The target was a transmembrane protein from Cannabaceae.

Target sequence: MCAAEMNNNADNFFGDRHLMLLFDAIRDGDLVKTRHYLTMMTPQAVKKLDPDTGKSALHLAAMAGSMDVIKELIEFLHDDNFLEVQGICDGHTALVDAIYYGIKDIVEYMVGRNKGILEIRSNGGLLPVALAFVWGYKEIGQFLYEETPHEALSSEEGKISGATVLTTTIRSLGEFGK

Starting binder sequence: MKRSEWLALSSTEQRKELEEYFASKGREYDPEDPDGNGLFFLIHDDEEAYDIFYDAFDEGKTIKEAFDEVEEYLS

Predicted structure:
Amino acid sequence: MCAAEMNNNADNFFGDRHLMLLFDAIRDGDLVKTRHYLTMMTPQAVKKLDPDTGKSALHLAAMAGSMDVIKELIEFLHDDNFLEVQGICDGHTALVDAIYYGIKDIVEYMVGRNKGILEIRSNGGLLPVALAFVWGYKEIGQFLYEETPHEALSSEEGKISGATVLTTTIRSLGEFGK
Amino acid sequence: MKRSEWLALSSTEQRKELEEYFASKGREYDPEDPDGNGLFFLIHDDEEAYDIFYDAFDEGKTIKEAFDEVEEYLS
Repeated sequence: MCAAEMNNNADNFFGDRHLMLLFDAIRDGDLVKTRHYLTMMTPQAVKKLDPDTGKSALHLAAMAGSMDVIKELIEFLHDDNFLEVQGICDGHTALVDAIYYGIKDIVEYMVGRNKGILEIRSNGGLLPVALAFVWGYKEIGQFLYEETPHEALSSEEGKISGATVLTTTIRSLGEFGK
Repeated sequence: MKRSEWLALSSTEQRKELEEYFASKGREYDPEDPDGNGLFFLIHDDEEAYDIFYDAFDEGKTIKEAFDEVEEYLS
């Protein structure tokens, strides 16, 4: 836990019971409860972060692997920029959490909604494409590589990610040539 | 409306039904006041409220009748 970062963000956390119940339904992938609870909330309220994890509703839906809940949340929030929100402790966007769990269709969906998330580095400084290859998801990594602007991999801030992608890509190409 | 039809509605579509219910009572639905709206939040948190609401659908009642019965129970 990153206590100082959590304390610095206290105003961003929800404290009410209704949001706790909503976030529990999202964690469970429970579309019926999620839909019902959303009817009684504003997008502003739902954008608050979970105080236990420092993560948004979209992070929790991605971690649950629930495409239907993700789509419901994105329709409700009506703000594709919310995909850019980073978890307080690890700096992961919801995209990066979907990559971690290897859920390619969710990764593709999120990138299709907001391509800017391809260029958001986690706290270790790596881009999503680099993290996909580091975590061993070759197909997700290839998809993200094709979608990520070359400038993001060649800039001063992206050099570590670019080097990581190159080393894992060279190894993968040797396997594809068989 | 049948139970299955209600369950297939998106949150936006379910919200519209709540707004129409409040309007039929001369009330405004205020999603910025979850304590004032929280009564209906309990449909999925209170076993009796759940049964009242969903049994109303199975009995062929309208969505407004289902909301009336739940509100009377919870108030």

All structures and binding effects described here were computed, not measured.

The first mutant made three swaps in the binder, L7F+L9S+T12V. L7 had rested against target V32, the backbones of L7 and L9 had hydrogen-bonded to target R35, and T12 had grazed target E72. The predicted effect was negative, so the starting design remained the template, the best design so far and the basis for further swaps. The mutant could not be placed reliably on the target. Altering both leucines may have disturbed the backbone facing R35.

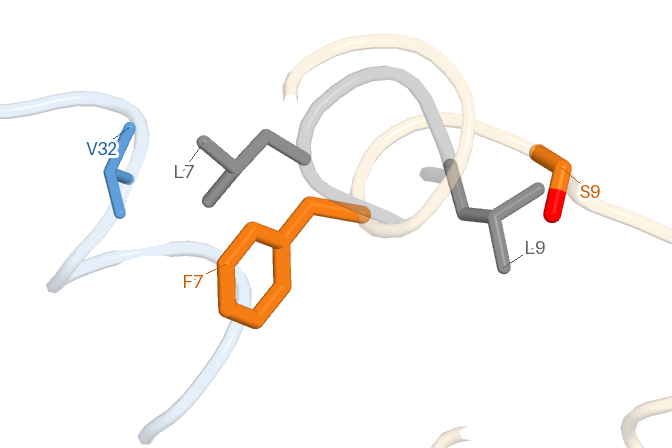
L7F and L9S near target V32, overlaid on the template's pose, with old side chains gray, new ones orange and target residues blue. The close-ups each come from a single predicted structure, whose polar contacts are dashed; the text follows the consensus of the predictions, so the two can differ.

In S11T+D35N, the original serine had nestled against target R35 and L38 and hydrogen-bonded to target E72 through both backbone and side chain. D35 had only brushed target H18. This mutant was inferior by the score, and its position was uncertain. Threonine keeps the hydroxyl, but its extra methyl group may have crowded a close-fitting site.

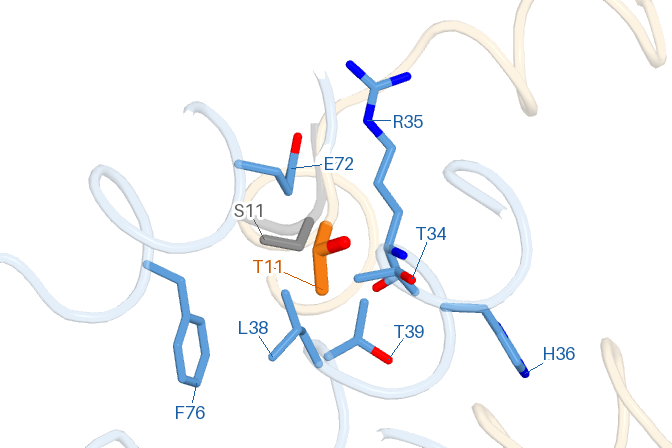
S11T superimposed on the template's pose, beside target R35, L38, T39 and E72.

Next came R15Q+F41R. R15 had lain against target T39 and hydrogen-bonded to the target backbone at L38, T39 and M41, while F41 had sat among target H18, L21, Y37, M40 and M41. The pair was predicted to weaken binding. No dependable complex emerged, and either swap could have been responsible: glutamine lacks arginine's reach, and arginine would bring a charge into a largely nonpolar patch.

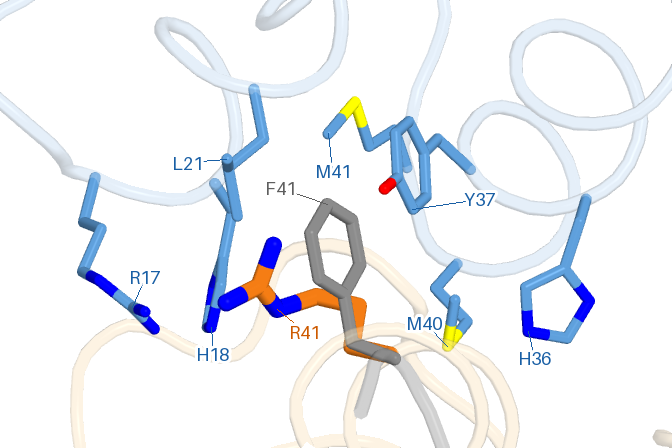
F41R overlaid on the template's pose, among target H18, L21, Y37, M40 and M41.

T12S+D45E changed the threonine at the fringe of target E72 and an aspartate that had formed a salt bridge with target R17. The mutant was superior by the score and became the template. S12 made no lasting contact, while E45 gave up the salt bridge to lie against target L21 and hydrogen-bond to target Y37. Glutamate's extra methylene probably brought these partners within reach, although the two swaps were not tested separately.

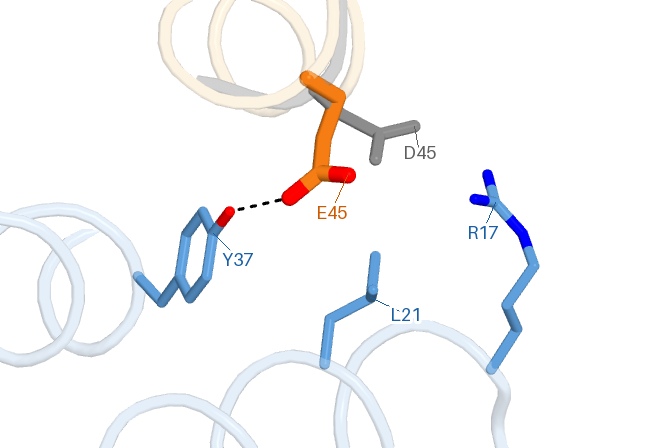
D45E with target R17, L21 and Y37.

Of the residues replaced in G36D+H44G+K64E, only H44, in the binder's third helix, had steadily touched the target, at K33, H36 and Y37. The predicted effect was strongly positive, and all three swaps passed into the template. G44 formed a backbone hydrogen bond to target H36, whereas D36 and E64 found no regular partner. Elsewhere, binder S11 and Q14 gained hydrogen bonds to target T39, with Q14 also leaning against it. Binder Y29 lost its bond to the T39 backbone, F41 lost touch with target M41, and E45 left target L21. Removing the histidine ring may have let the binder settle differently along the target helix, though indirect effects of the other swaps could not be excluded.

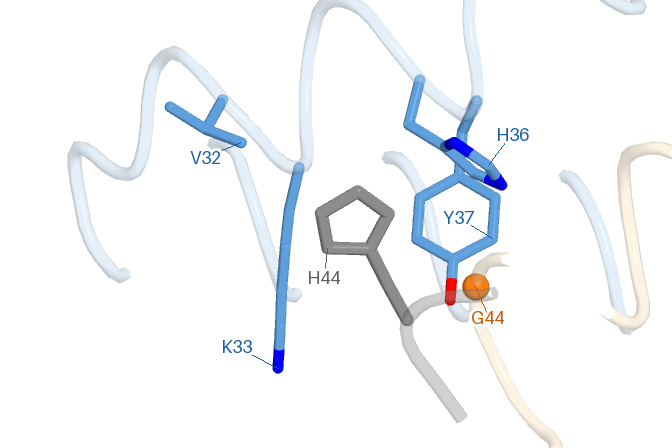
H44G with target V32, K33, H36 and Y37.

F41Y+E45D+D55E followed. F41 had occupied the patch formed by target H18, L21, Y37 and M40, E45 had bonded to target Y37, and D55 had made no consistent contact. The mutant was far inferior by the score and gave no trustworthy binding geometry. A tyrosine hydroxyl may have been hard to bury in that patch, and aspartate may have fallen short of Y37.

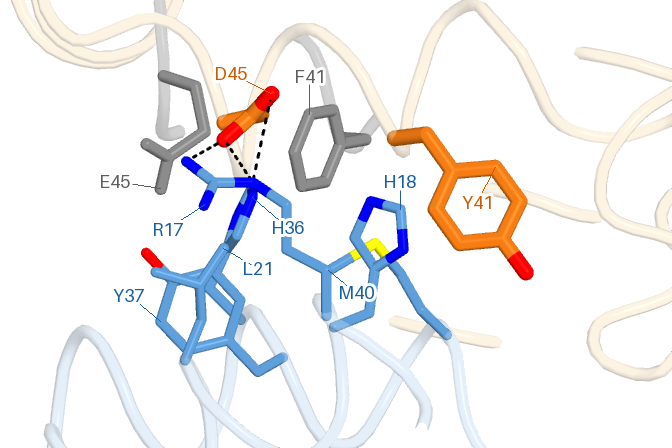
F41Y and E45D with target R17, H18, L21, Y37 and M40.

Q14W+N37M replaced two amides: Q14 had touched and hydrogen-bonded to target T39, and N37 had rested on target M40. These swaps were predicted to weaken binding greatly. The new contacts could not be established, but a rigid indole seemed unlikely to reproduce glutamine's fit against T39.

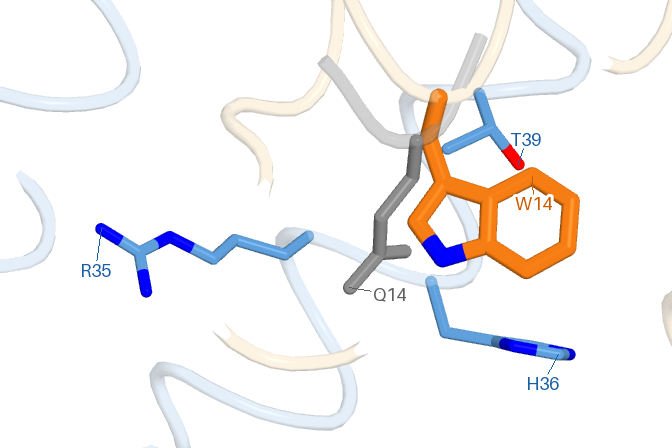
Q14W with target R35, H36 and T39.

S11D+Q14N altered two residues of the binder's second helix, both hydrogen-bonded to target T39, with S11 also bonded to target E72. The predicted effect was strongly negative, and the binder's placement was unresolved. Aspartate would have set one negative charge beside another at E72, and asparagine may have been too short to reach T39.

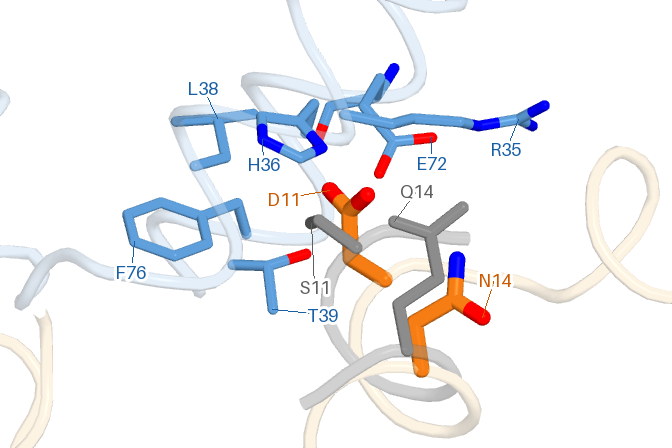
S11D and Q14N laid onto the template's pose, near target R35, L38, T39 and E72.

In S10Q+Q14Y, the loop residue S10 had made only glancing contact with target R35 and E72, while Q14 had held target T39. By the score, this mutant was far inferior. It had no well-defined position on the target. As with tryptophan, a ring at binder position 14 may have suited the site less than a flexible amide, though S10Q could also have contributed.

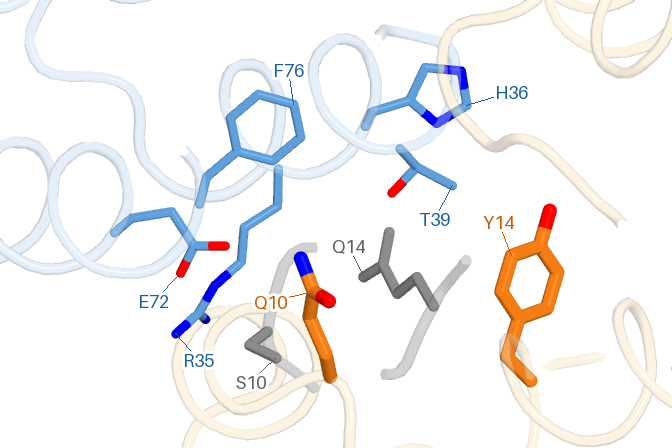
Q14Y and S10Q superimposed on the template's pose, near target R35, T39 and E72.

L9I+S11F changed the leucine whose backbone had bonded to target R35 and the serine tucked between target R35, L38 and E72. Binding was predicted to weaken sharply, and the model settled on no reliable arrangement. Phenylalanine has no hydroxyl to offer E72 and probably needed more room than the site allowed.

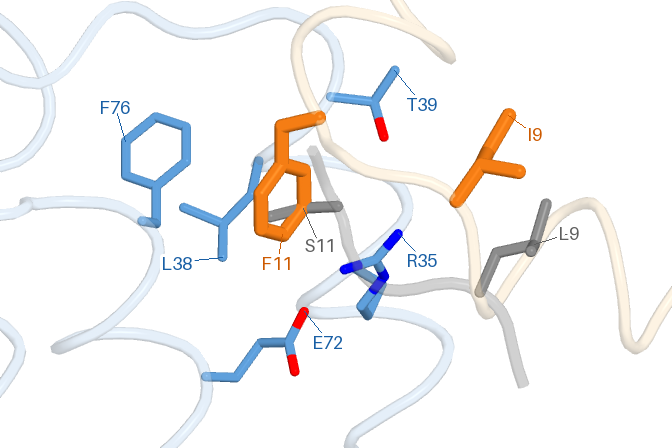
S11F and L9I with target R35, L38, T39, E72 and F76.

F41Y+G44E+E45D lay entirely in the binder's third helix, where F41 had filled the patch around target L21, the G44 backbone had bonded to target H36, and E45 had bonded to target Y37. The predicted effect was large and negative. No contacts could be assigned with confidence. Restoring a side chain at position 44 may have obstructed a close approach, but the other two swaps had already appeared in a much poorer mutant that kept the glycine.

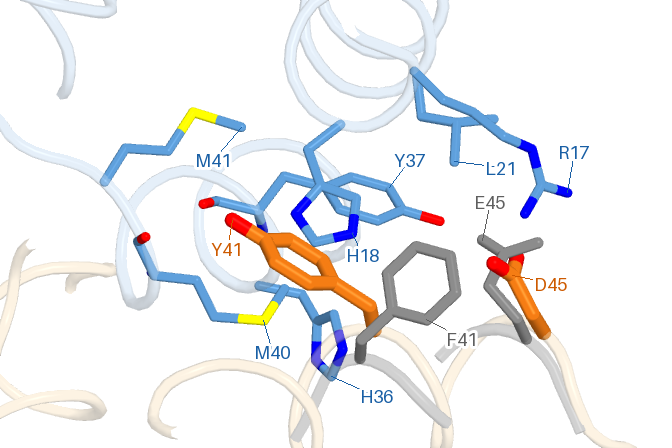
F41Y and E45D overlaid on the template's pose, among target R17, H18, L21, Y37 and M40.

S11L+R15A+F40S involved three well-connected residues. S11 had bonded to target T39 and E72, and R15 to the target backbone at T39 and M41. F40 had spread across target H36, T39 and M40, with a backbone bond to H36. The mutant proved far inferior by the score and could not be positioned with any certainty. Losing a hydroxyl, a guanidinium group and an aromatic ring together probably removed too much of the interface.

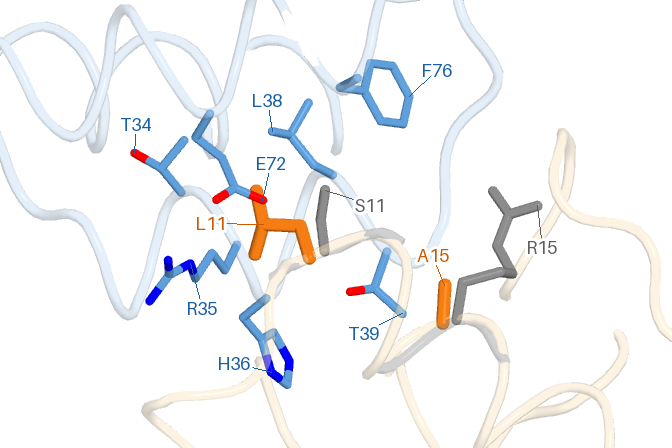
S11L and R15A laid onto the template's pose, near target R35, L38, T39 and E72.

E32K+F40I reversed the charge of a loop residue that had touched target T42 and replaced the ring covering target H36, T39 and M40. It was predicted to weaken binding substantially. K32 made no persistent contact, and I40 kept H36 and M40 but lost T39 and the backbone bond to H36. Binder S11 and Q14 also lost their hold on T39. New contacts, from binder P31 to target M40 and binder Y54 to target H36, evidently did not compensate. A broad ring at binder position 40 may have supported the whole network around T39.

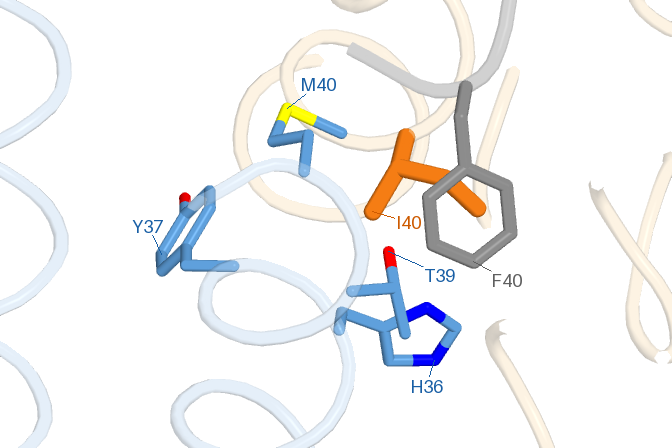
F40I with target H36, Y37, T39 and M40.

Before the swaps L7V+S10D+R15K, L7 had contacted target V32 and R35, S10 had skimmed target R35 and E72, and R15 had bonded to the target backbone at T39 and M41. The predicted effect was strongly negative, with the complex left ill-defined. Lysine may have been unable to bridge backbone carbonyls as arginine does, and D10 may have been repelled by E72.

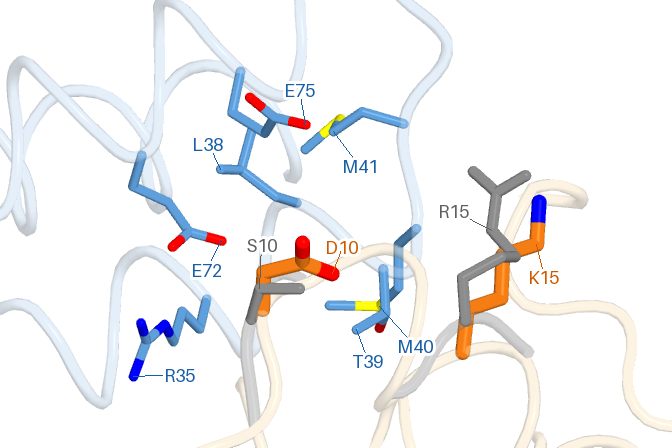
R15K and S10D with target R35, T39, M41, E72 and E75.

S11L+N37M combined two swaps seen earlier, replacing the serine bonded to target T39 and E72 and the asparagine beside target M40. The result was far inferior by the score. L11 touched target R35, L38, E72 and F76 but made none of serine's hydrogen bonds, and M37 left M40 for faint contact with target R17 and H18. Binder Y29, F41 and G44 gained contacts with target M40, M41 and Y37, respectively, while F41 lost target L21 and E45 lost its bond to Y37. Added nonpolar contact at position 11 appeared to be a poor exchange for hydrogen bonding.

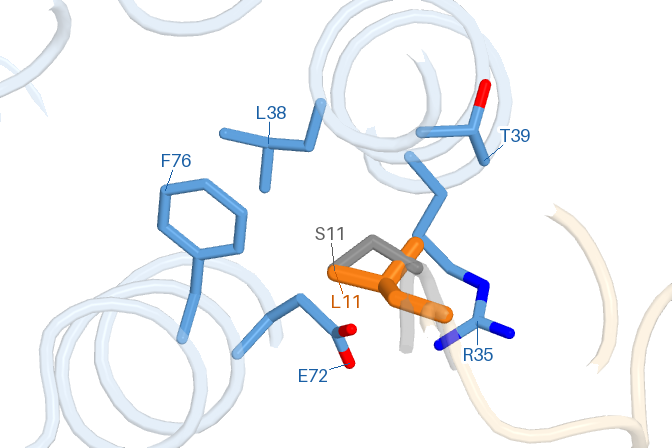
S11L with target R35, L38, T39, E72 and F76.

In R3K+F40Y, R3 had lacked a stable partner on the target, whereas F40 had lain across target H36, T39 and M40. The mutant was predicted to strengthen binding and became the template. Y40 kept the same contacts, including the backbone bond to H36, K3 remained free, and binder L7 lost touch with target V32. Tyrosine preserved the flat aromatic surface, but the contacts did not explain the gain or show which swap produced it.

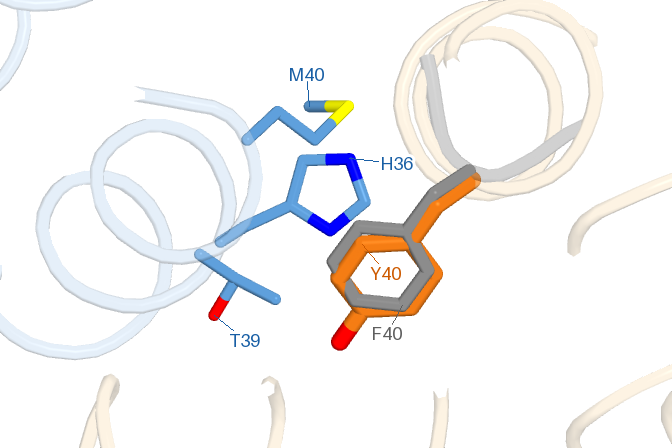
F40Y with target H36, T39 and M40.

S11P+P31D+F41L replaced the serine bonded to target T39 and E72, a loop proline resting on target M41 and T42, and the ring among target H18, L21, Y37 and M40. Its predicted effect was strongly negative. P11 touched target L38, T39 and F76 without hydrogen bonds, D31 shifted to target M40, and L41 reached only H18 and M40. Binder Q14 lost its bond to T39, and R15 lost its packing against T39 and its bond to M41. Binder G44, E45 and Y50 gained contacts with target Y37, R17 and K33, respectively. The likely costs were that proline had neither a hydroxyl nor a backbone NH for E72, and that leucine covered less of the nonpolar patch.

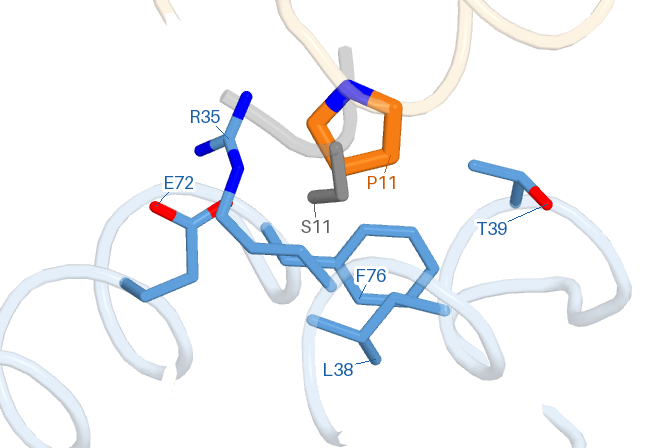
S11P with target R35, L38, T39, E72 and F76.

The best design overall carried R3K+T12S+G36D+F40Y+H44G+D45E+K64E. It was far superior to the starting design by the score, and its interface was predicted with confidence.

Final binder sequence: MKKSEWLALSSSEQRKELEEYFASKGREYDPEDPDDNGLYFLIGEDEEAYDIFYDAFDEGKTIEEAFDEVEEYLS

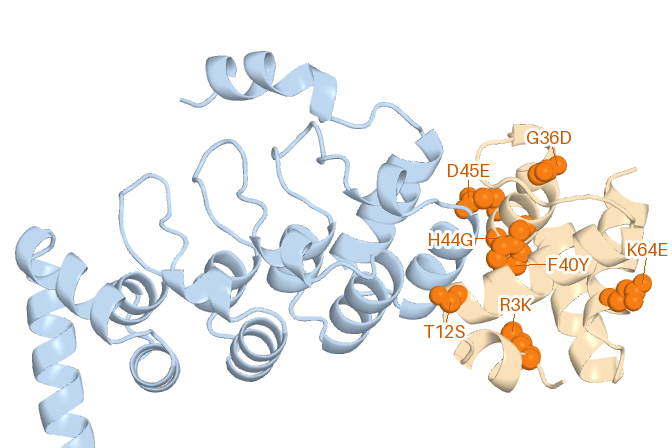
The whole final complex, with the target pale blue, the binder pale orange and the side chains that differ from the start as orange spheres.

The predictions favored a binder that followed the target from R35 to T42, with hydrogen bonds on one side and aromatic packing on the other. On the polar side, they preferred a small serine at binder position 11 for target E72, glutamine at 14 for target T39, and arginine at 15 for the target backbone at T39 and M41. The backbones of binder L7 and L9 held target R35, and binder P31 and E32 met target T42.

In the binder's third helix, the predictions favored an aromatic ring at 40, tyrosine in the best design, over target H36, T39 and M40, and phenylalanine at 41 among target H18, L21, Y37 and M40. Glycine at 44 offered its backbone to target H36, and glutamate at 45 reached target Y37. Binder N37 and I43 added packing against target M40 and H36, respectively.

The predictions disfavored mutants with a larger, charged or cyclic residue at binder position 11, a shorter or aromatic one at 14, a replacement for arginine at 15, methionine at 37, no ring at 40, or tyrosine, leucine or arginine at 41. Because every mutant combined several swaps, these preferences remained inferences about individual positions, best supported at 11, 14, 15 and 41, where varied replacements all accompanied weaker predicted binding.